# Fitting a nanobody to a thioredoxin-dependent peroxiredoxin

How does a binder cover exposed hydrophobic side chains while accommodating the charged groups beside them? That is the problem at this site on a thioredoxin-dependent peroxiredoxin, where helices and loops mix both kinds of chemistry.

Target sequence: MGKNELNEGDKAPLFKLDSYNTGTIDLTEFRGQKIVLIFSRYFGCPICLLDLSTLMKRKIEIEDKGAKILYITQSGEKVAKEYIQKENIDFPVIPSSKDELYKEYGLGLMTAGAFTKVRSKLKEAMKLGIEHGEFEGWEKQGPGQFVVDEQGRIIHALKGWLDIDSLLTVL

Starting nanobody (VHH): QVQLVESGGGLVQPGRSLRLSCAASGYSRKIFLMAWYRQAPGKQRELVASILEFGSTDYADSVKGRFTISRDNGKNTVYLQMNSLKPEDTAVYYCNVNAEDYWGQGTQVTVSS

Structure prediction before any mutation:
Amino acid sequence: MGKNELNEGDKAPLFKLDSYNTGTIDLTEFRGQKIVLIFSRYFGCPICLLDLSTLMKRKIEIEDKGAKILYITQSGEKVAKEYIQKENIDFPVIPSSKDELYKEYGLGLMTAGAFTKVRSKLKEAMKLGIEHGEFEGWEKQGPGQFVVDEQGRIIHALKGWLDIDSLLTVL
Amino acid sequence: QVQLVESGGGLVQPGRSLRLSCAASGYSRKIFLMAWYRQAPGKQRELVASILEFGSTDYADSVKGRFTISRDNGKNTVYLQMNSLKPEDTAVYYCNVNAEDYWGQGTQVTVSS
Repeated sequence: MGKNELNEGDKAPLFKLDSYNTGTIDLTEFRGQKIVLIFSRYFGCPICLLDLSTLMKRKIEIEDKGAKILYITQSGEKVAKEYIQKENIDFPVIPSSKDELYKEYGLGLMTAGAFTKVRSKLKEAMKLGIEHGEFEGWEKQGPGQFVVDEQGRIIHALKGWLDIDSLLTVL
Repeated sequence: QVQLVESGGGLVQPGRSLRLSCAASGYSRKIFLMAWYRQAPGKQRELVASILEFGSTDYADSVKGRFTISRDNGKNTVYLQMNSLKPEDTAVYYCNVNAEDYWGQGTQVTVSS
């Protein structure tokens, strides 16, 4: 509610969680490192899969700037590991059971701006043959992206669908 | 073959209500987004309301507070409850699934004294 506002300059909420593919991720161990946090909804969401495709194609632009990518999802282990293997995802894929990390990062209902893009992004996903998979987590959960600087502070926050160009402006 | 069948239209006086429904059949993918559009004579088809799989909704400003979209996922059916109807709501109403270019015949809504 009122305290959930997360702004540029704020300390990034800390976490220590097991990833599905790269062991335990402790955000405190990333001091001296820029981190790109990508909050998806779930792997069965066709728009999340469209954005994942974009991320996989363009991750080198982020990594060449020295940043590490952490990808947060509501998806459970079985579904997530299937997509990790199928898509050859090498960055950490981190579960967040219902709303824990999302709430801490100020992500709640999908924003009006994100919702207005659903129709166009879904049309694009359908043209690419992306299928709707199994629902997981809270359907109303909005996606987001953040950049955490070398000192652990938020320097970019966007409550919406993936926008790599905006990430690159602060890396 | 995808079929979209709209129903529930009619002629009503201003201030009255109608409930539209639309059933989708022959659609092989899961339906993430359902929507209602309308087209008045001489105008372009415009979005009225949309609803995501588990209930998140969006409405055109002209219908907010008067119209309610809902869906029954077990029947692949979307509904539009239209309250406090105005003459400017007169149009053919169409449903849509997953933002794809499939359209039914629509159902006529006429609001007139």

All structures and binding effects here are model predictions, and experiments might show something different. Residues are numbered sequentially along each chain, not by an antibody scheme.

## A99->V

Problem: The binder's A99, in CDR3, rests against target R119. Gain, loss or no change from A99->V?

Solution: No change is predicted. Valine reaches target L122 and K123 instead, while binder N98 leaves L122 and binder E100 leaves target M126. The trade appears to cancel out, and alanine stays.

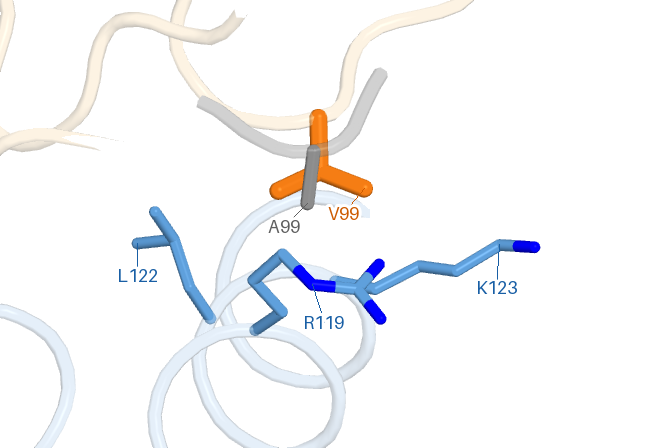
A99->V beside target R119, L122 and K123, with the old side chain gray, the new one orange and target residues blue. The close-ups each come from a single predicted structure, whose polar contacts are dashed; the description keeps to bonds found in a majority of the models.

## L52->P

Problem: Binder L52, in CDR2, lies against the ring of target F115. Is L52->P tolerated without loss of affinity?

Solution: No, predicted affinity falls sharply, and the variant cannot be placed reliably. Proline has less reach and restricts the backbone, so it may both uncover F115 and distort CDR2.

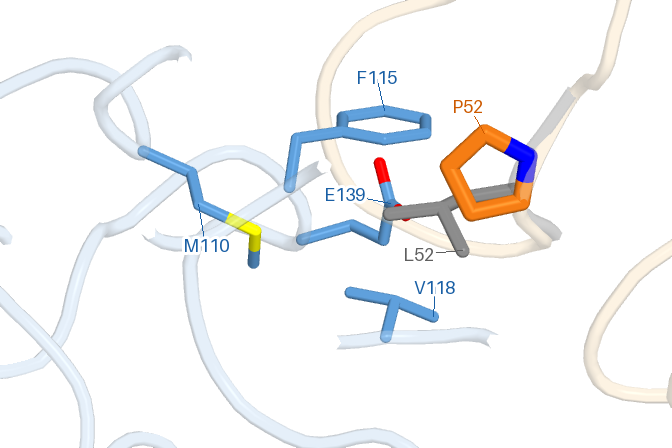
L52->P, overlaid on the earlier design's pose, with target M110, F115, V118 and E139.

## Y27->F

Problem: Binder Y27, in CDR1, only grazes target M126. Is Y27->F likely to strengthen binding?

Solution: No, it is predicted to weaken it greatly, leaving no dependable binding arrangement. So faint a contact does not explain the result, though the missing hydroxyl might help shape the loop.

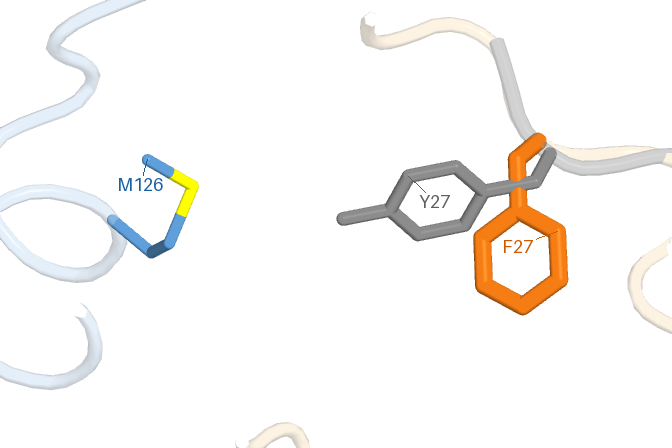
Y27->F near target M126.

## R29->L

Problem: Binder R29, also in CDR1, brushes target M126 and G129. If we make R29->L, do we lose affinity?

Solution: Yes, modelled affinity drops steeply, and the nanobody's position becomes uncertain. Leucine might seem a good partner for methionine, but arginine's length or polar tip may matter more.

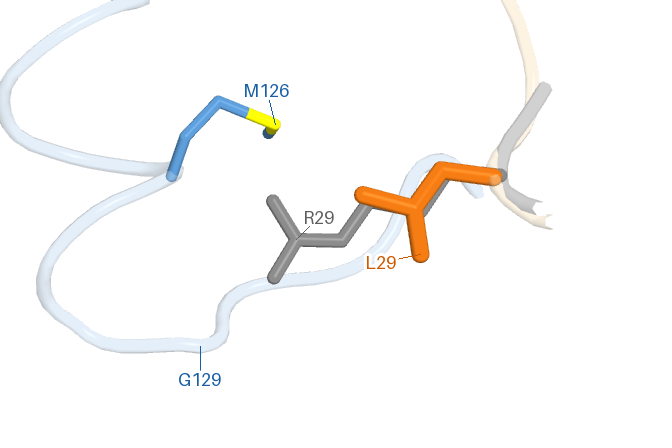
R29->L, superimposed on the earlier design's pose, with target M126 and G129.

## R29->G

Problem: Glycine would remove the binder side chain that skims target M126 and G129. Gain, loss or no change from R29->G?

Solution: A large predicted loss, with no trustworthy placement. Since having no side chain also fares badly, crowding by leucine is unlikely to be the whole story.

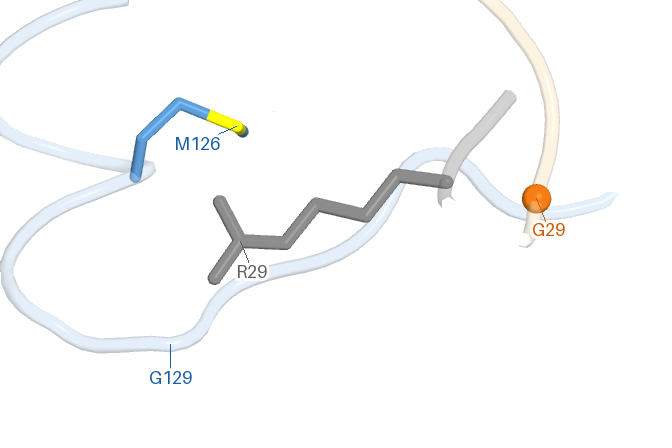
R29->G near target M126 and G129.

## R29->F

Problem: Phenylalanine would put a large ring where binder R29 lightly meets target M126 and G129. Is R29->F tolerated without loss of affinity?

Solution: No, computed affinity is far lower, and the binding geometry is again unresolved. All three replacements remove positive charge and side-chain hydrogen bonding, a plausible common cause that the faint contacts cannot confirm. Arginine stays.

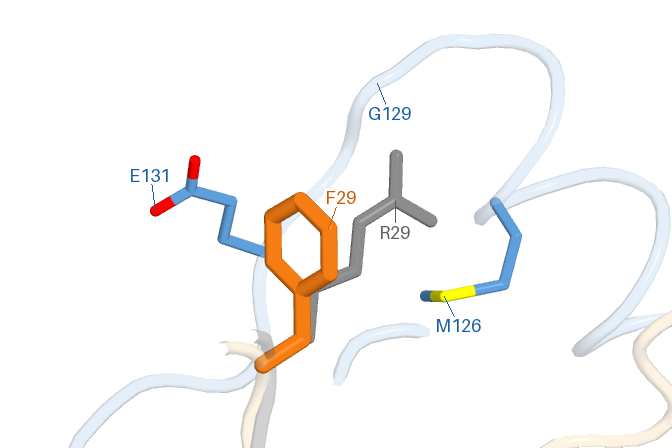
R29->F, laid over the earlier design's pose, with target M126, G129 and E131.

## E100->T

Problem: Binder E100, in CDR3, leans on target M126. Is E100->T likely to strengthen binding?

Solution: No, it is expected to weaken it. Threonine keeps no lasting contact with the target and is probably too short to reach M126. A new contact between binder L33 and target V118 does not compensate.

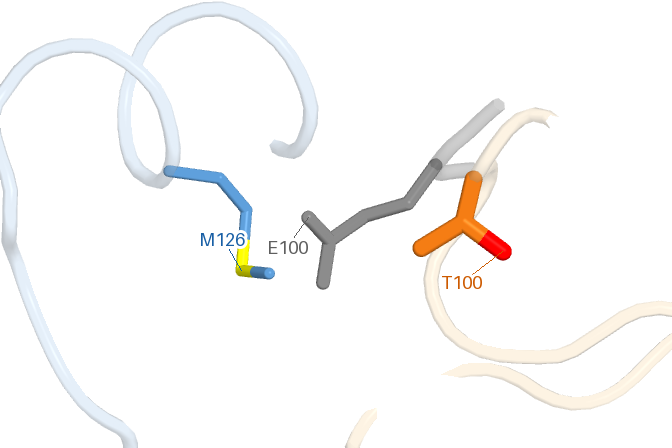
E100->T near target M126.

## S56->N

Problem: Binder S56, in CDR2, sits against target F115. If we make S56->N, do we lose affinity?

Solution: Yes, predicted affinity falls. Asparagine still touches F115, and binder L33 picks up target V118. The likely cost is shielding a polar amide from water against a ring that offers no good hydrogen bond.

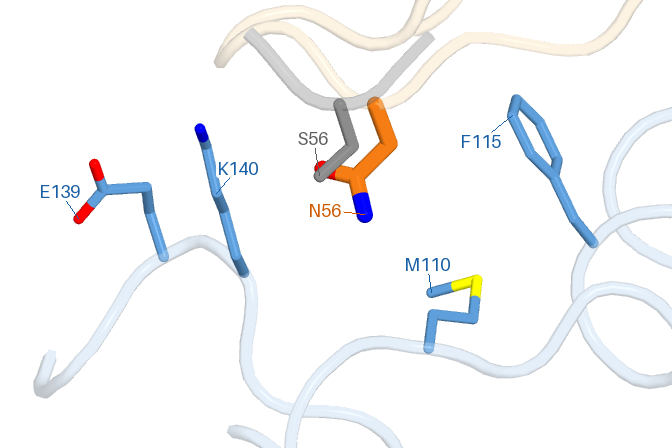
S56->N with target M110, F115, E139 and K140.

## S56->L

Problem: Leucine would replace the small polar binder side chain facing target F115. Gain, loss or no change from S56->L?

Solution: A predicted gain. Leucine keeps the F115 contact and probably suits the ring better by offering hydrocarbon surface. The interface also shifts: binder F32 trades target P46 for V118, and binder F54 trades target F135 for M110 and K140. This variant becomes the best design so far.

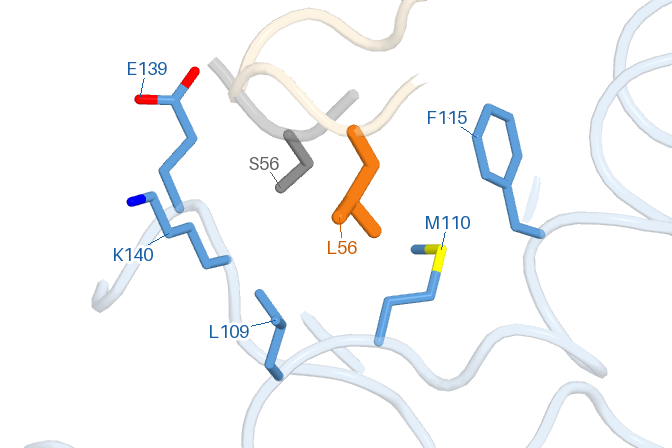
S56->L with target L109, M110, F115, E139 and K140.

## F54->Y

Problem: Binder F54, in CDR2, now nestles against target M110, E139 and K140. Is F54->Y tolerated without loss of affinity?

Solution: No, the prediction is for lower affinity. Tyrosine retains only E139. Its hydroxyl may be hard to accommodate, moving the ring away from M110 and K140.

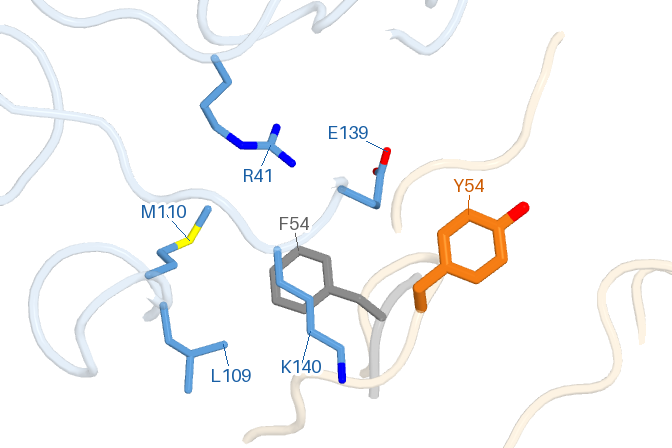
F54->Y with target R41, L109, M110, E139 and K140.

## F54->D

Problem: Aspartate would bring a negative charge to where binder F54 meets target M110, E139 and K140. Is F54->D likely to strengthen binding?

Solution: No, modelled binding is much weaker. Only the K140 contact survives. Aspartate gives up the broad ring surface and may be repelled by E139. Both replacements suggest that this spot prefers a nonpolar group, and phenylalanine stays.

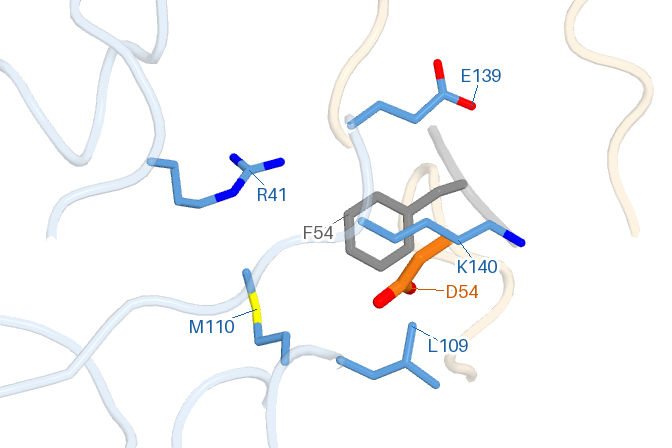
F54->D with target R41, L109, M110, E139 and K140.

## L33->W

Problem: Binder L33, in CDR1, presses on target R119 and L122. If we make L33->W, do we lose affinity?

Solution: No, predicted affinity is kept at about the same level. Tryptophan holds those contacts and adds target V118. There seems to be room for bulk but little reward for it, so leucine remains.

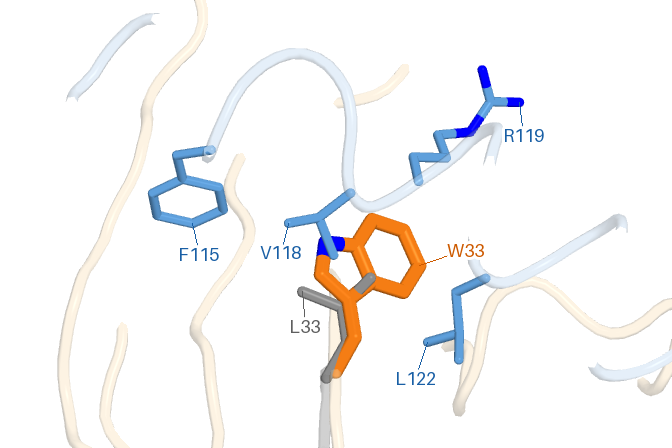
L33->W with target F115, V118, R119 and L122.

## G55->H

Problem: Binder G55, in CDR2, has no persistent contact with the target. Gain, loss or no change from G55->H?

Solution: A computed gain, although histidine makes no lasting contact either. Elsewhere, binder R29 forms a hydrogen bond to the backbone of target M126, binder F32 regains target P46, and binder A99 gains contact with target R119. The effect seems indirect, perhaps through loop shape. The best design so far now carries S56->L/G55->H.

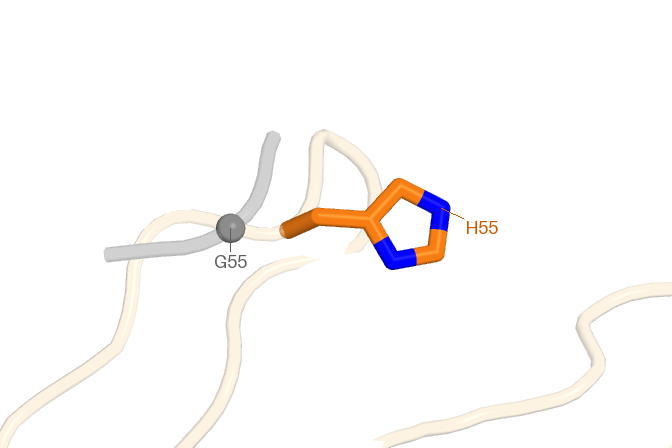
G55->H, with no target residue close enough to be drawn.

## N98->D

Problem: Binder N98, in CDR3, touches target L122 and M126. Is N98->D tolerated without loss of affinity?

Solution: Yes, with predicted affinity roughly unchanged. Aspartate keeps M126 but leaves L122. Binder K30 picks up target E134, while binder R29 loses both its packing and its hydrogen bond with M126. These shifts may offset one another, and asparagine is retained.

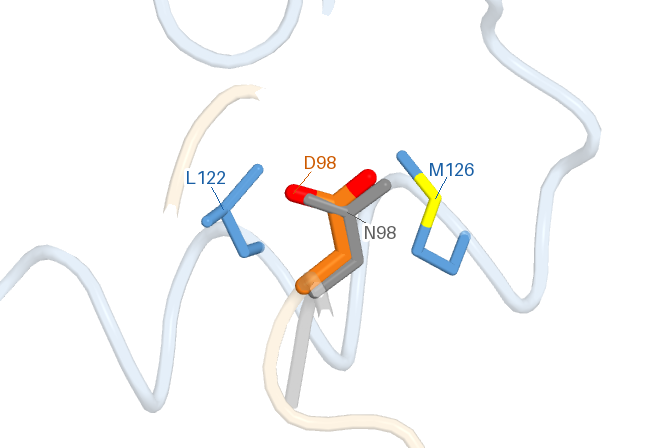
N98->D with target L122 and M126.

## L56->V

Problem: Binder L56 lies against target F115. Is L56->V likely to strengthen binding?

Solution: No, it is predicted to weaken it severely. Valine still touches F115, but binder S50 loses that ring, and binder R29 loses its packing and hydrogen bond with target M126. Valine is shorter and branches next to the backbone, which may change how the nanobody sits. Hydrophobicity alone appears insufficient, and leucine stays.

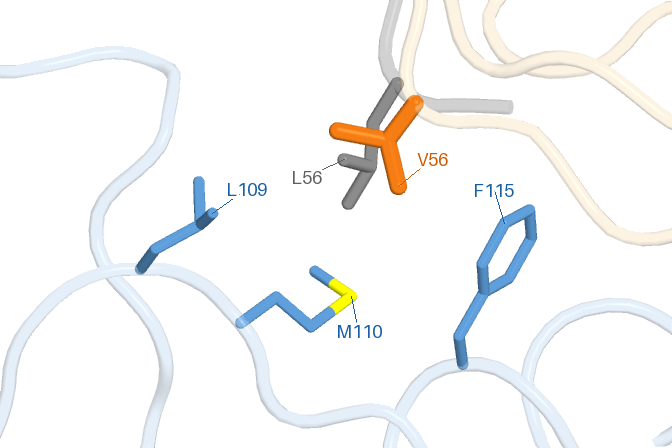
L56->V with target L109, M110 and F115.

## F32->M

Problem: Binder F32, in CDR1, contacts target P46, V118, L122 and H132. If we make F32->M, do we lose affinity?

Solution: No, the prediction is that we gain it. Methionine keeps P46 and L122, gives up V118 and H132, and reaches target I47. Its flexible chain probably fits this hydrophobic patch better than a rigid ring does. The replacement is carried forward.

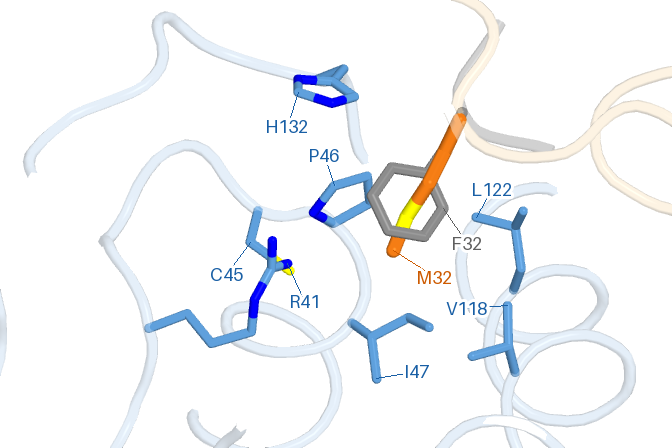
F32->M with target R41, C45, P46, I47, V118, L122 and H132.

## The design with F32->M/G55->H/S56->L

The best design overall combines these three replacements. It is predicted to bind far better than the starting nanobody, and its interface is modelled with confidence.

Final sequence: QVQLVESGGGLVQPGRSLRLSCAASGYSRKIMLMAWYRQAPGKQRELVASILEFHLTDYADSVKGRFTISRDNGKNTVYLQMNSLKPEDTAVYYCNVNAEDYWGQGTQVTVSS

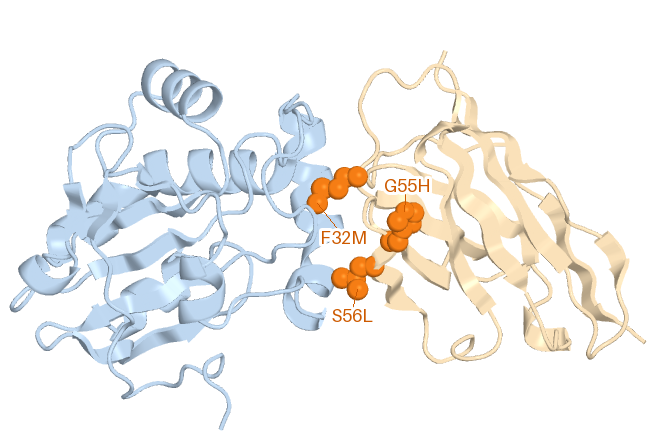
The whole final complex, with the target pale blue, the binder pale orange and side chains that differ from the start as orange spheres.

## What does this target want from a binder?

The predictions favor well-fitted hydrophobic side chains. Target F115 is covered by binder S50, L52, L56 and D58, with leucine the best choice tried at 56. Binder position 54 favors phenylalanine against target M110, E139 and K140. Position 32 favors flexible methionine against target P46, I47 and L122, while 33 accepts leucine or tryptophan over target V118, R119 and L122.

Polar contacts complete the modelled interface. Binder R29 hydrogen-bonds to the backbone of target M126, and binder E100 packs against that residue. Binder K30 forms a salt bridge with target E134, and binder Y37 and E53 hydrogen-bond to target R119 and H132 respectively, though these three binder positions are untested. Tyrosine at 27 and histidine at 55 are favored despite little or no direct contact, whereas 98 and 99 tolerate the modest replacements tried.

The predictions argue against proline at 52, tyrosine or aspartate at 54, asparagine or valine at 56, and threonine at 100. They also warn against removing the hydroxyl of Y27 or giving up R29 for a nonpolar residue, since a faint contact does not make a residue dispensable.